The target was a GNAT family acetyltransferase from Actinomycetaceae, with this sequence: MAIKIVNEASKVVVDGMNRLLPQLSSSATSMSEEDVARFLEQPSTTLFVYTPDDDPDNILGMLTLVVFEIPTGIRAWVEDVVVAEETRGQGAGRQLVDASVEYAHKIGAKTVDLTSRPTREAANRLYRRTGFEQRETNVYRYNC

The starting binder was a nanobody (VHH), with this sequence: EVQLVESGGGLVQAGGSLRLSCVASGITFSNYFMAWYRQPPGNERDWVATIGSGLKAYADSVKGRFTVSRDNAKNTLYLQMNSLEPEDTATYYCWDPKNDIWGQGTLVTVSS

Predicted complex (target, then binder):
């Protein structure tokens, strides 16, 4: 099993992402190759994928990392972590998270943040095992 | 075919200055982040500086002495190193994080 950074849209990448997107949101619509290319060209966004070593066209998980600058330094956020149902329990989530944290660290980001609903017990165990600490802070949302 | 090539290293006395360059070839120099690392003799690579679209970040050990900059039209990343100390002796590497491409390195030796 291997973790890779994806920098270019391809049929393999587009199909893989579209297989996984419904697990993130029931209202997710398919992305075109042009949509994926535009997504991948964003300077602050890095897509990590999880594939079998013997079948690199079979994308079984993905993670989006956002690394950005603010006046107080470089920060990173983990978004849209998903692992194919048939692969769950095989360490894919941990490998995706570990790779993203290492990447953020190597760029010089001071922290990597994420949010996770309290009811997502398996995800929350994963984040604690990979070194995340629960913060005492408020998260506010404004619906536009 | 895609390469990053560092240059500008050499021998300099403590208190001196050097300017390192890293030229990209075979790729459009459009990546959001570029970084400098250094590897002191017998040690692991240490982060030195990162440049994004508008903000620069530095390791505590080089703040105020080193300045990272870039010229996208020339596909070149720079590191201006001032007030050099013997502890700055290392092979300096540029790194393209998103493509995971490293240069071959340029040696900087700071004598006391």
């Amino acid at each position: 099993m291997a973790i890779k950074i994806v920098n270019e849209a391809s049929k393999v990448v587009v199909d893989g992402m579209n297989r996984l997107l419904p697990q993130l949101s029931s209202s997710a619509t398919s992305m075109s190759e042009e949509d994926v290319a535009r997504f991948l060209e964003q300077p602050s966004t890095t897509l990590f994928v999880y594939t079998p070593d013997d079948d690199p066209d079979n994308i079984l998980g993905m993670l989006t990392l956002v690394v950005f600058e603010i006046p107080t330094g470089i920060r990173a956020w983990v978004e849209d972590v998903v692992v194919a149902e048939e692969t769950r329990g095989q360490g894919a989530g941990r490998q995706l998270v570990d790779a993203s944290v290492e990447y953020a660290h190597k760029i010089g980001a001071k922290t990597v943040d994420l949010t996770s609903r309290p009811t997502r017990e398996a995800a929350n165990r994963l984040y604690r095992r990979t070194g995340f600490e629960q913060r005492e802070t408020n998260v506010y949302r404004y619906n536009c | 075919e895609v390469q990053l090539v560092e240059s500008g290293g050499g021998l300099v006395q403590a208190g001196g200055s050097l300017r390192l360059s890293c030229v990209a070839s075979g790729i459009t120099f459009s990546n959001y982040f570029m970084a400098w690392y250094r590897q002191p003799p017998g040690n692991e690579r240490d982060w030195v500086a990162t440049i994004g679209s508008g903000l620069k970040a530095y390791a505590d050990s080089v703040k105020g002495r080193f300045t990272v900059s870039r010229d996208n039209a020339k596909n070149t990343l720079y590191l201006q190193m001032n007030s050099l100390e013997p502890e700055d002796t290392a092979t300096y590497y540029c790194w393209d994080p998103k493509n995971d491409i490293w240069g071959q390195g340029t040696l900087v030796t700071v004598s006391s």

Residues are numbered sequentially along each chain, not by an antibody scheme. All structures and binding outcomes described here came from computation, and none was measured.

The site included the target's strand residues V67 to I74, the stretch from L40 to T46, the loop residue N7, and a helix bearing Y103, K106 and I107. The binder's CDR1 lay against target P43 and the strands, while CDR2 met target E69. CDR3 reached from the helix to target N7, and the binder's framework residues Y37 and W47 touched target K106 and G108, respectively. Each mutant was made from, and compared with, the best design so far, called the incumbent.

## Mutant 1: position 33

The first mutation was F to K at position 33 in CDR1, where the phenylalanine rested against target V67, F68, E69, I74 and I107. Predicted binding was greatly reduced, and the starting design remained the incumbent. No reliable bound structure emerged. Although lysine might seem a partner for E69, the patch was mostly hydrophobic, and burying a charge there was probably costly.

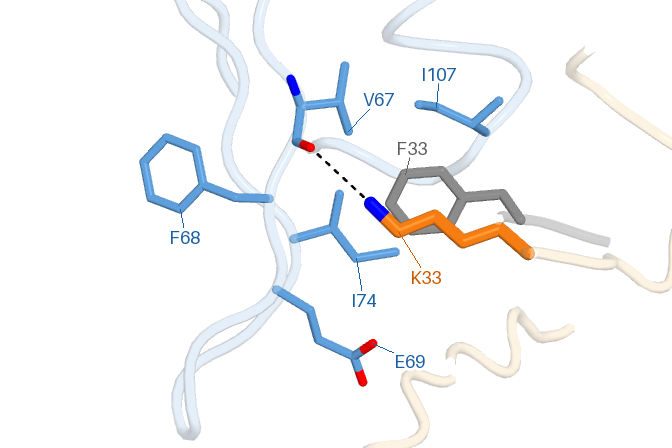
F to K at position 33 near target V67, F68, E69, I74 and I107, with the old side chain gray, the new one orange and target residues blue. Throughout, dashed lines are the polar contacts of just the one model drawn; the text follows the consensus of the predictions, so the two can differ.

## Mutant 2: positions 53 and 55

Two CDR2 mutations came together, S to A at position 53 and L to I at position 55. Both old residues hydrogen-bonded to target E69 through their backbones, and the leucine also lay against E69 and G73. The pair was predicted to be helpful and was carried forward.

Binder A53 now touched target P43 and S44, and binder I55 met target F68, E69 and I74. In CDR1, N31 reached target P43, while Y32 lost target E69 and F33 lost target I74. The loop may have found a better nonpolar fit, but neither mutation could be credited alone.

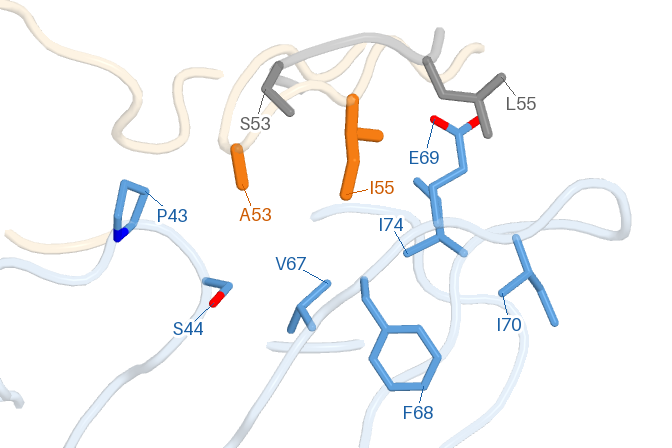
S to A at position 53 and L to I at position 55, with target P43, S44, F68, E69 and I74.

## Mutant 3: position 54

Next came G to V at position 54, where the incumbent's glycine only grazed target E69. Predicted binding was improved, making this the new incumbent. The valine's backbone hydrogen-bonded to E69, and binder F33 gained contact with target F68, E69 and I74. Binder A53 left target P43 and S44, and binder I55 left target F68. Valine restricts a backbone far more than glycine does, so it may have steadied CDR2 in a shape suited to E69.

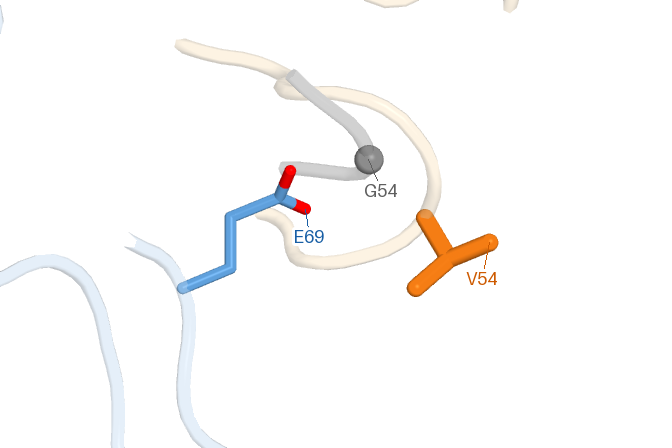
G to V at position 54, beside target E69.

## Mutant 4: position 52

G to A at position 52 replaced another CDR2 glycine that scarcely reached target E69. This was predicted to be harmful, and the glycine stayed. The alanine pressed against E69, but binder F33 lost its contact there. Binder Y32 gained contact with target S44 and lost a hydrogen bond to the backbone of target E41. Even a methyl group may have crowded this spot enough to shift CDR1.

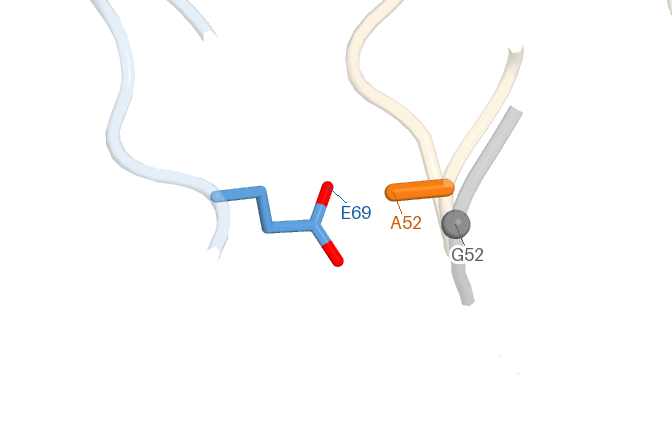
G to A at position 52, beside target E69.

## Mutant 5: positions 54 and 55

This mutant combined V to I at position 54 with I to F at position 55. Both old residues made backbone hydrogen bonds to target E69, and the isoleucine lay along target E69, I70, P71 and G73. Predicted binding was reduced, so neither was kept. The hydrogen bonds survived, but binder F55 lacked the contact with target G73, and binder F33 lost target F68. The added bulk probably fitted less well, though either mutation could have been responsible.

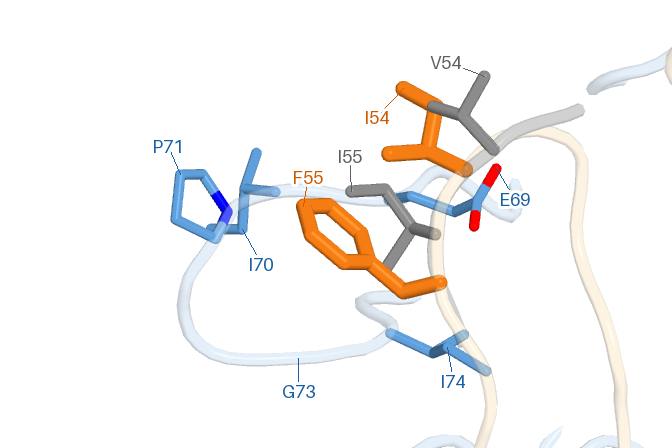
V to I at position 54 and I to F at position 55, with target E69, I70, P71 and G73.

## Mutant 6: position 33

F to Y at position 33 added a hydroxyl to the ring that touched target V67, F68, E69, I74 and I107. The mutation was predicted to be harmless, with no clear gain, and the incumbent stood. Tyrosine hydrogen-bonded to the backbone of target V67 and F68 and still rested on V67, E69 and I74. The new bonds may only have repaid the cost of taking the hydroxyl out of water.

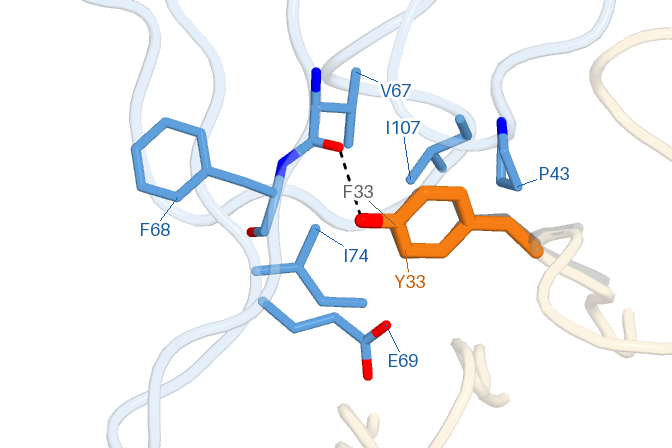
F to Y at position 33, among target V67, F68, E69, I74 and I107.

## Mutant 7: positions 53 and 97

A to G at position 53 was paired with P to L at position 97 in CDR3. The alanine's backbone bonded to target E69, and the proline sat against target Y103 and I107. Predicted binding was sharply reduced, and the pair was dropped. Without a dependable model of the complex, contacts could not explain the loss. Both mutations allow more backbone freedom, which may have loosened the loops.

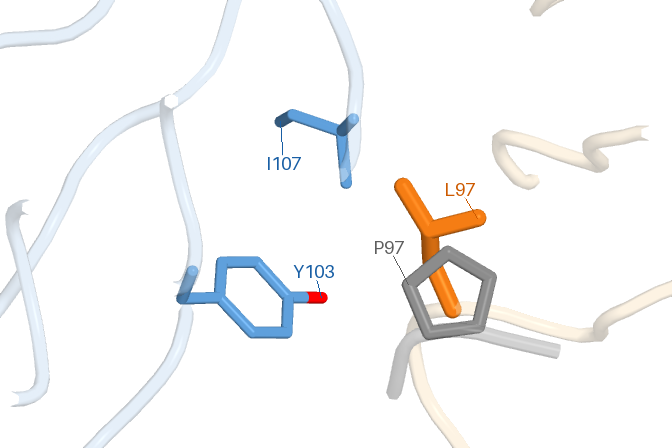
P to L at position 97, with target Y103 and I107.

## Mutant 8: positions 52 and 53

G to L at position 52 and A to L at position 53 altered neighbors facing target E69, which the glycine brushed and the alanine bonded through its backbone. Together they were predicted to be very harmful and were discarded. The mutant could not be placed on the target with confidence. Crowding at position 52 would agree with the earlier alanine result, though position 53 may have contributed.

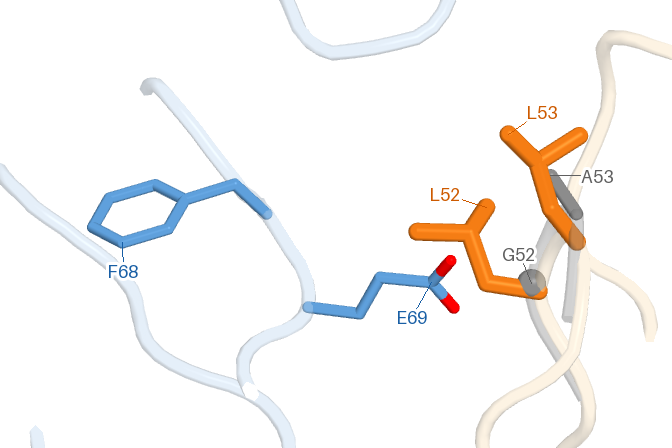
G to L at position 52 and A to L at position 53, near target F68 and E69.

## Mutant 9: position 98

In CDR3, the mutation was K to Q at position 98. The lysine hydrogen-bonded to the backbone of target L40, Q42 and T45, while its own backbone bonded to target N7. Predicted binding was reduced, and lysine was retained. Glutamine made only glancing contact with target N7, P43, T45 and Y103. A cluster of backbone carbonyls suits lysine's positive tip, which the shorter, neutral amide apparently could not replace.

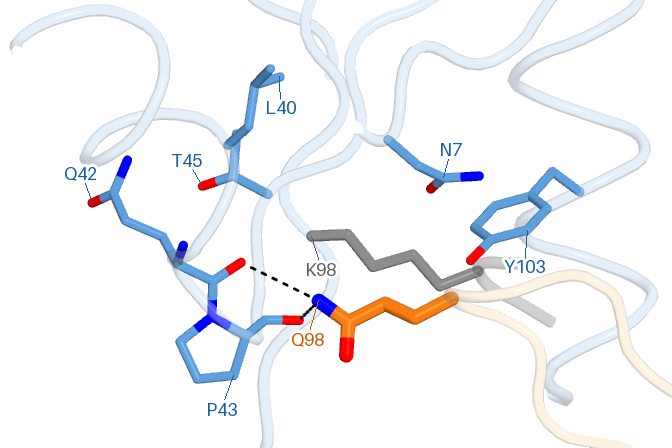
K to Q at position 98, with target N7, L40, Q42, P43, T45 and Y103.

## Mutant 10: position 99

N to R at position 99 changed the adjacent CDR3 residue, which by then only skimmed target N7. The mutation was predicted to be helpful and became part of the incumbent. Arginine lay against N7, with no contacts gained or lost elsewhere. Its longer side chain probably covered surface that asparagine could hardly reach, and no salt bridge appeared in the model.

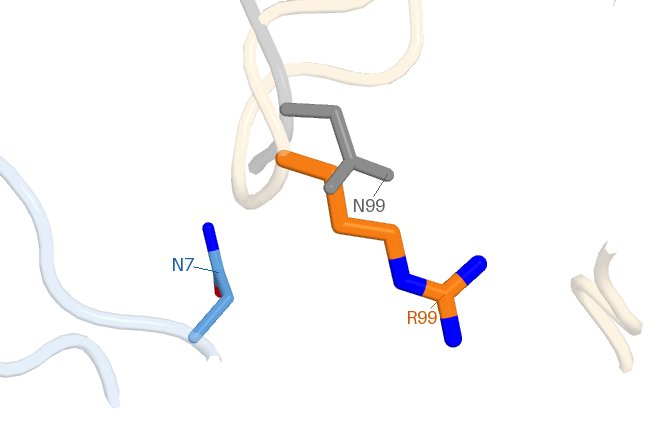
N to R at position 99, beside target N7.

## Mutant 11: position 33

F to Y at position 33 was tried on the new incumbent, whose phenylalanine touched target V67, F68, E69 and I74. Predicted binding was essentially unchanged, so phenylalanine stayed. Tyrosine again bonded to the backbone of target V67 and F68, and it contacted V67, E69, I74 and I107. The aromatic ring common to both residues seemed to matter more than the hydroxyl.

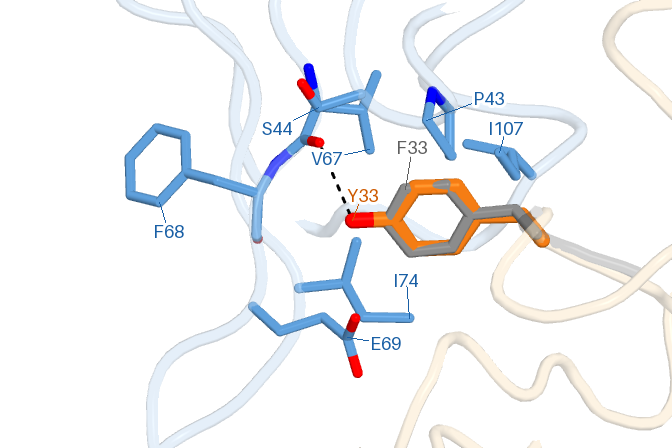
F to Y at position 33, with target V67, F68, E69, I74 and I107.

## Mutant 12: position 56

K to T at position 56 replaced a CDR2 lysine that had no lasting contact with the target. It was predicted to be harmless but was not adopted. Threonine made no stable contact either, which suggested that neither the length nor the charge of this side chain mattered much.

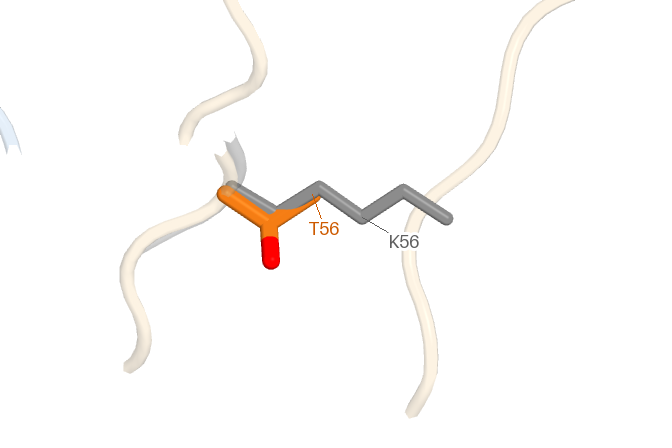
K to T at position 56, with no target residue near enough to draw.

## Mutant 13: positions 33 and 58

Here F to Y at position 33 came with Y to T at position 58 in CDR2. The phenylalanine lay on target V67, F68, E69 and I74, whereas binder Y58 had no consistent partner. Predicted binding was about unchanged, leaving the incumbent in place. Binder Y33 repeated its bonds to the backbone of target V67 and F68, and binder T58 found no steady contact, so both mutations were probably neutral.

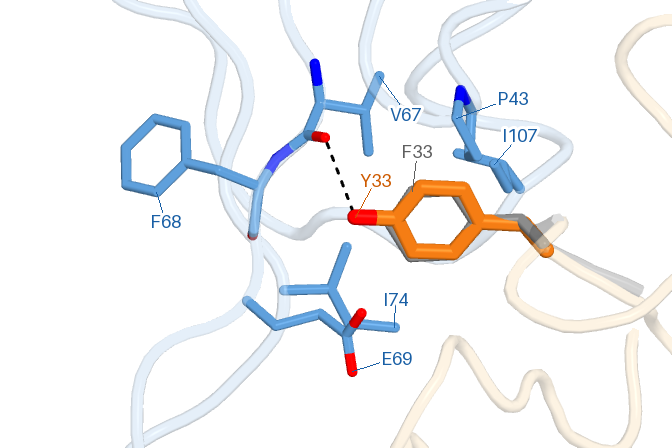
F to Y at position 33, near target P43, V67, F68, E69, I74 and I107.

## Mutant 14: position 97

P to Y at position 97 exchanged the proline resting on target Y103 and I107 for an aromatic residue. This was predicted to be very harmful, and proline was kept. Tyrosine preserved those contacts, reached target V67 and made a backbone hydrogen bond to target Y103. Binder I55 and W95 also gained contact with target P71 and Y103, respectively.

However, the backbone of binder K98 lost its bonds to target N7 and Y103, and binder K63 came near the similarly charged target K110. Proline probably held CDR3 in a shape that positioned K98, a role that extra contact could not make up for.

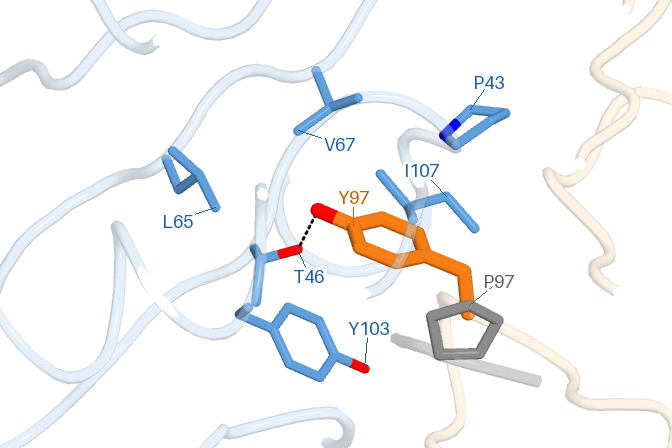
P to Y at position 97, with target V67, Y103 and I107.

## Mutant 15: positions 32 and 53

Y to S at position 32 in CDR1 accompanied A to M at position 53. The tyrosine touched target P43 and bonded to the backbone of target E41, while the alanine's backbone bonded to target E69. The pair reduced predicted binding and was set aside. Serine lost the E41 bond and only brushed P43, methionine kept the E69 bond, and binder I55 gained target P71. Losing the tyrosine's reach was a plausible cause, but it was not tested alone.

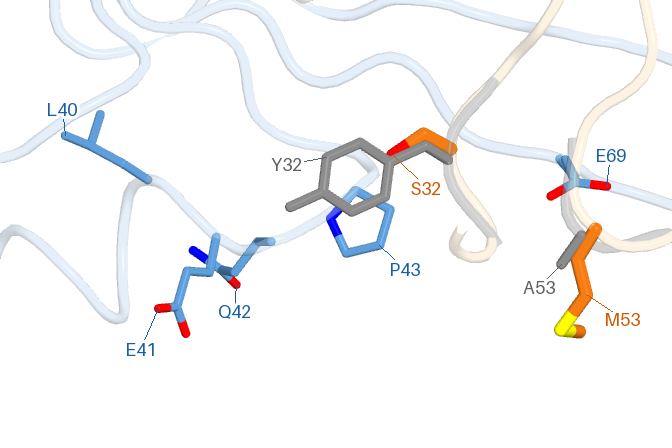
Y to S at position 32 and A to M at position 53, with target E41, P43 and E69.

## Mutant 16: positions 97 and 98

This mutant joined P to W at position 97 with K to T at position 98. Proline contacted target Y103 and I107. Lysine bonded to the backbone of target L40, Q42 and T45 and, through its own backbone, to target N7 and Y103. Predicted binding was greatly reduced, and the incumbent held.

Tryptophan added contact with target V67 and a backbone bond to Y103, but threonine merely grazed target N7. Binder Y32 lost its bond to target E41, although it and binder I55 and W95 gained other contacts. As in the single mutants at these positions, losing hydrogen bonds at position 98 probably contributed.

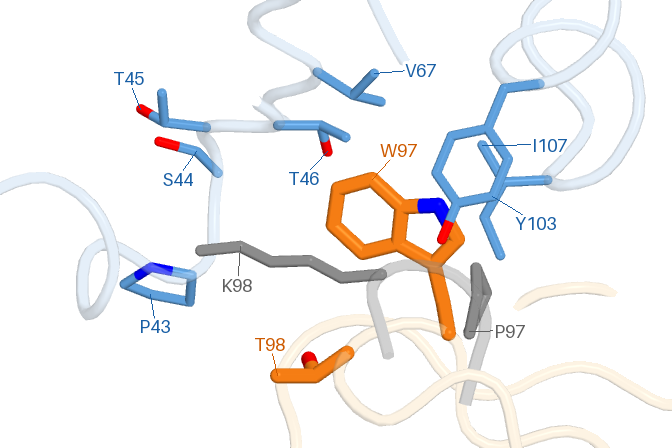
P to W at position 97 and K to T at position 98, with target N7, T45, V67, Y103 and I107.

## Mutant 17: position 54

V to F at position 54 replaced the valine whose backbone bonded to target E69. It was predicted to be harmful, so valine remained. Phenylalanine kept the bond and leaned on target E69 and I70, while binder I55 gained target P71 and I74. These added contacts did not explain the loss. Perhaps a small, branched residue supported the loop's shape better than either glycine or a large ring.

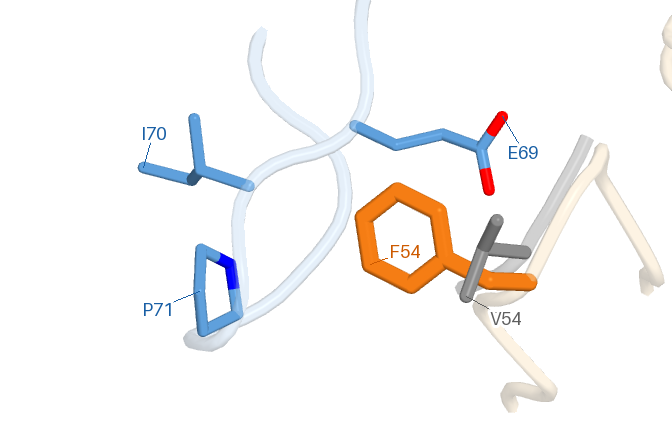
V to F at position 54, with target E69, I70 and P71.

## Mutant 18: position 58

Y to T at position 58 was made alone, at a tyrosine with no persistent target contact. Predicted binding was roughly unchanged, and the mutation was not kept. Threonine also failed to engage the target, and binder F33 lost contact with target F68 at no evident cost. Position 58 appeared to lie outside the working interface.

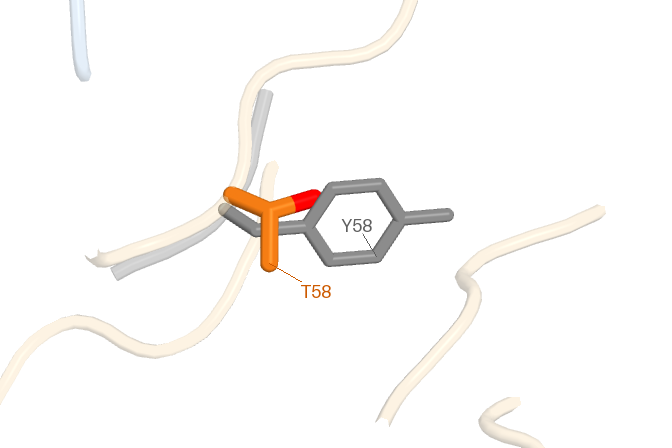
Y to T at position 58, with no target residue close enough to show.

## The final design and what the target favored

The best design overall was mutant 10: EVQLVESGGGLVQAGGSLRLSCVASGITFSNYFMAWYRQPPGNERDWVATIGAVIKAYADSVKGRFTVSRDNAKNTLYLQMNSLEPEDTATYYCWDPKRDIWGQGTLVTVSS

It carried S to A at position 53, G to V at position 54, L to I at position 55 and N to R at position 99. Its predicted binding was greatly improved over the start, and its interface was modelled with confidence.

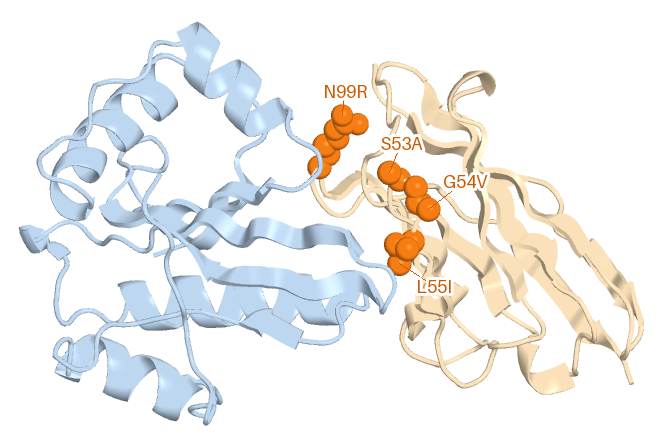
The final complex, with the target pale blue, the binder pale orange and side chains that differ from the start as orange spheres.

The predictions favored an aromatic residue, F or Y, at binder position 33, against the hydrophobic patch around target V67 and I74. In CDR2 they favored glycine at 52, followed by alanine, valine and isoleucine, whose backbones bonded to target E69. In CDR3 they favored proline at 97 against the helix, lysine at 98 reaching the target's backbone, and arginine at 99 beside target N7. Tyrosine at 32 also seemed worth keeping. Binder Y37, W47, T50 and W95 contacted the target around K106 to G108 but were never varied, while positions 56 and 58 tolerated threonine.

The predictions disfavored lysine at 33, added bulk at 52, an aromatic ring at 54, large replacements for proline at 97, and shorter, neutral residues at 98. Preserving loop shape and the hydrogen bonds that depended on it appeared to count for more than adding contact with larger side chains.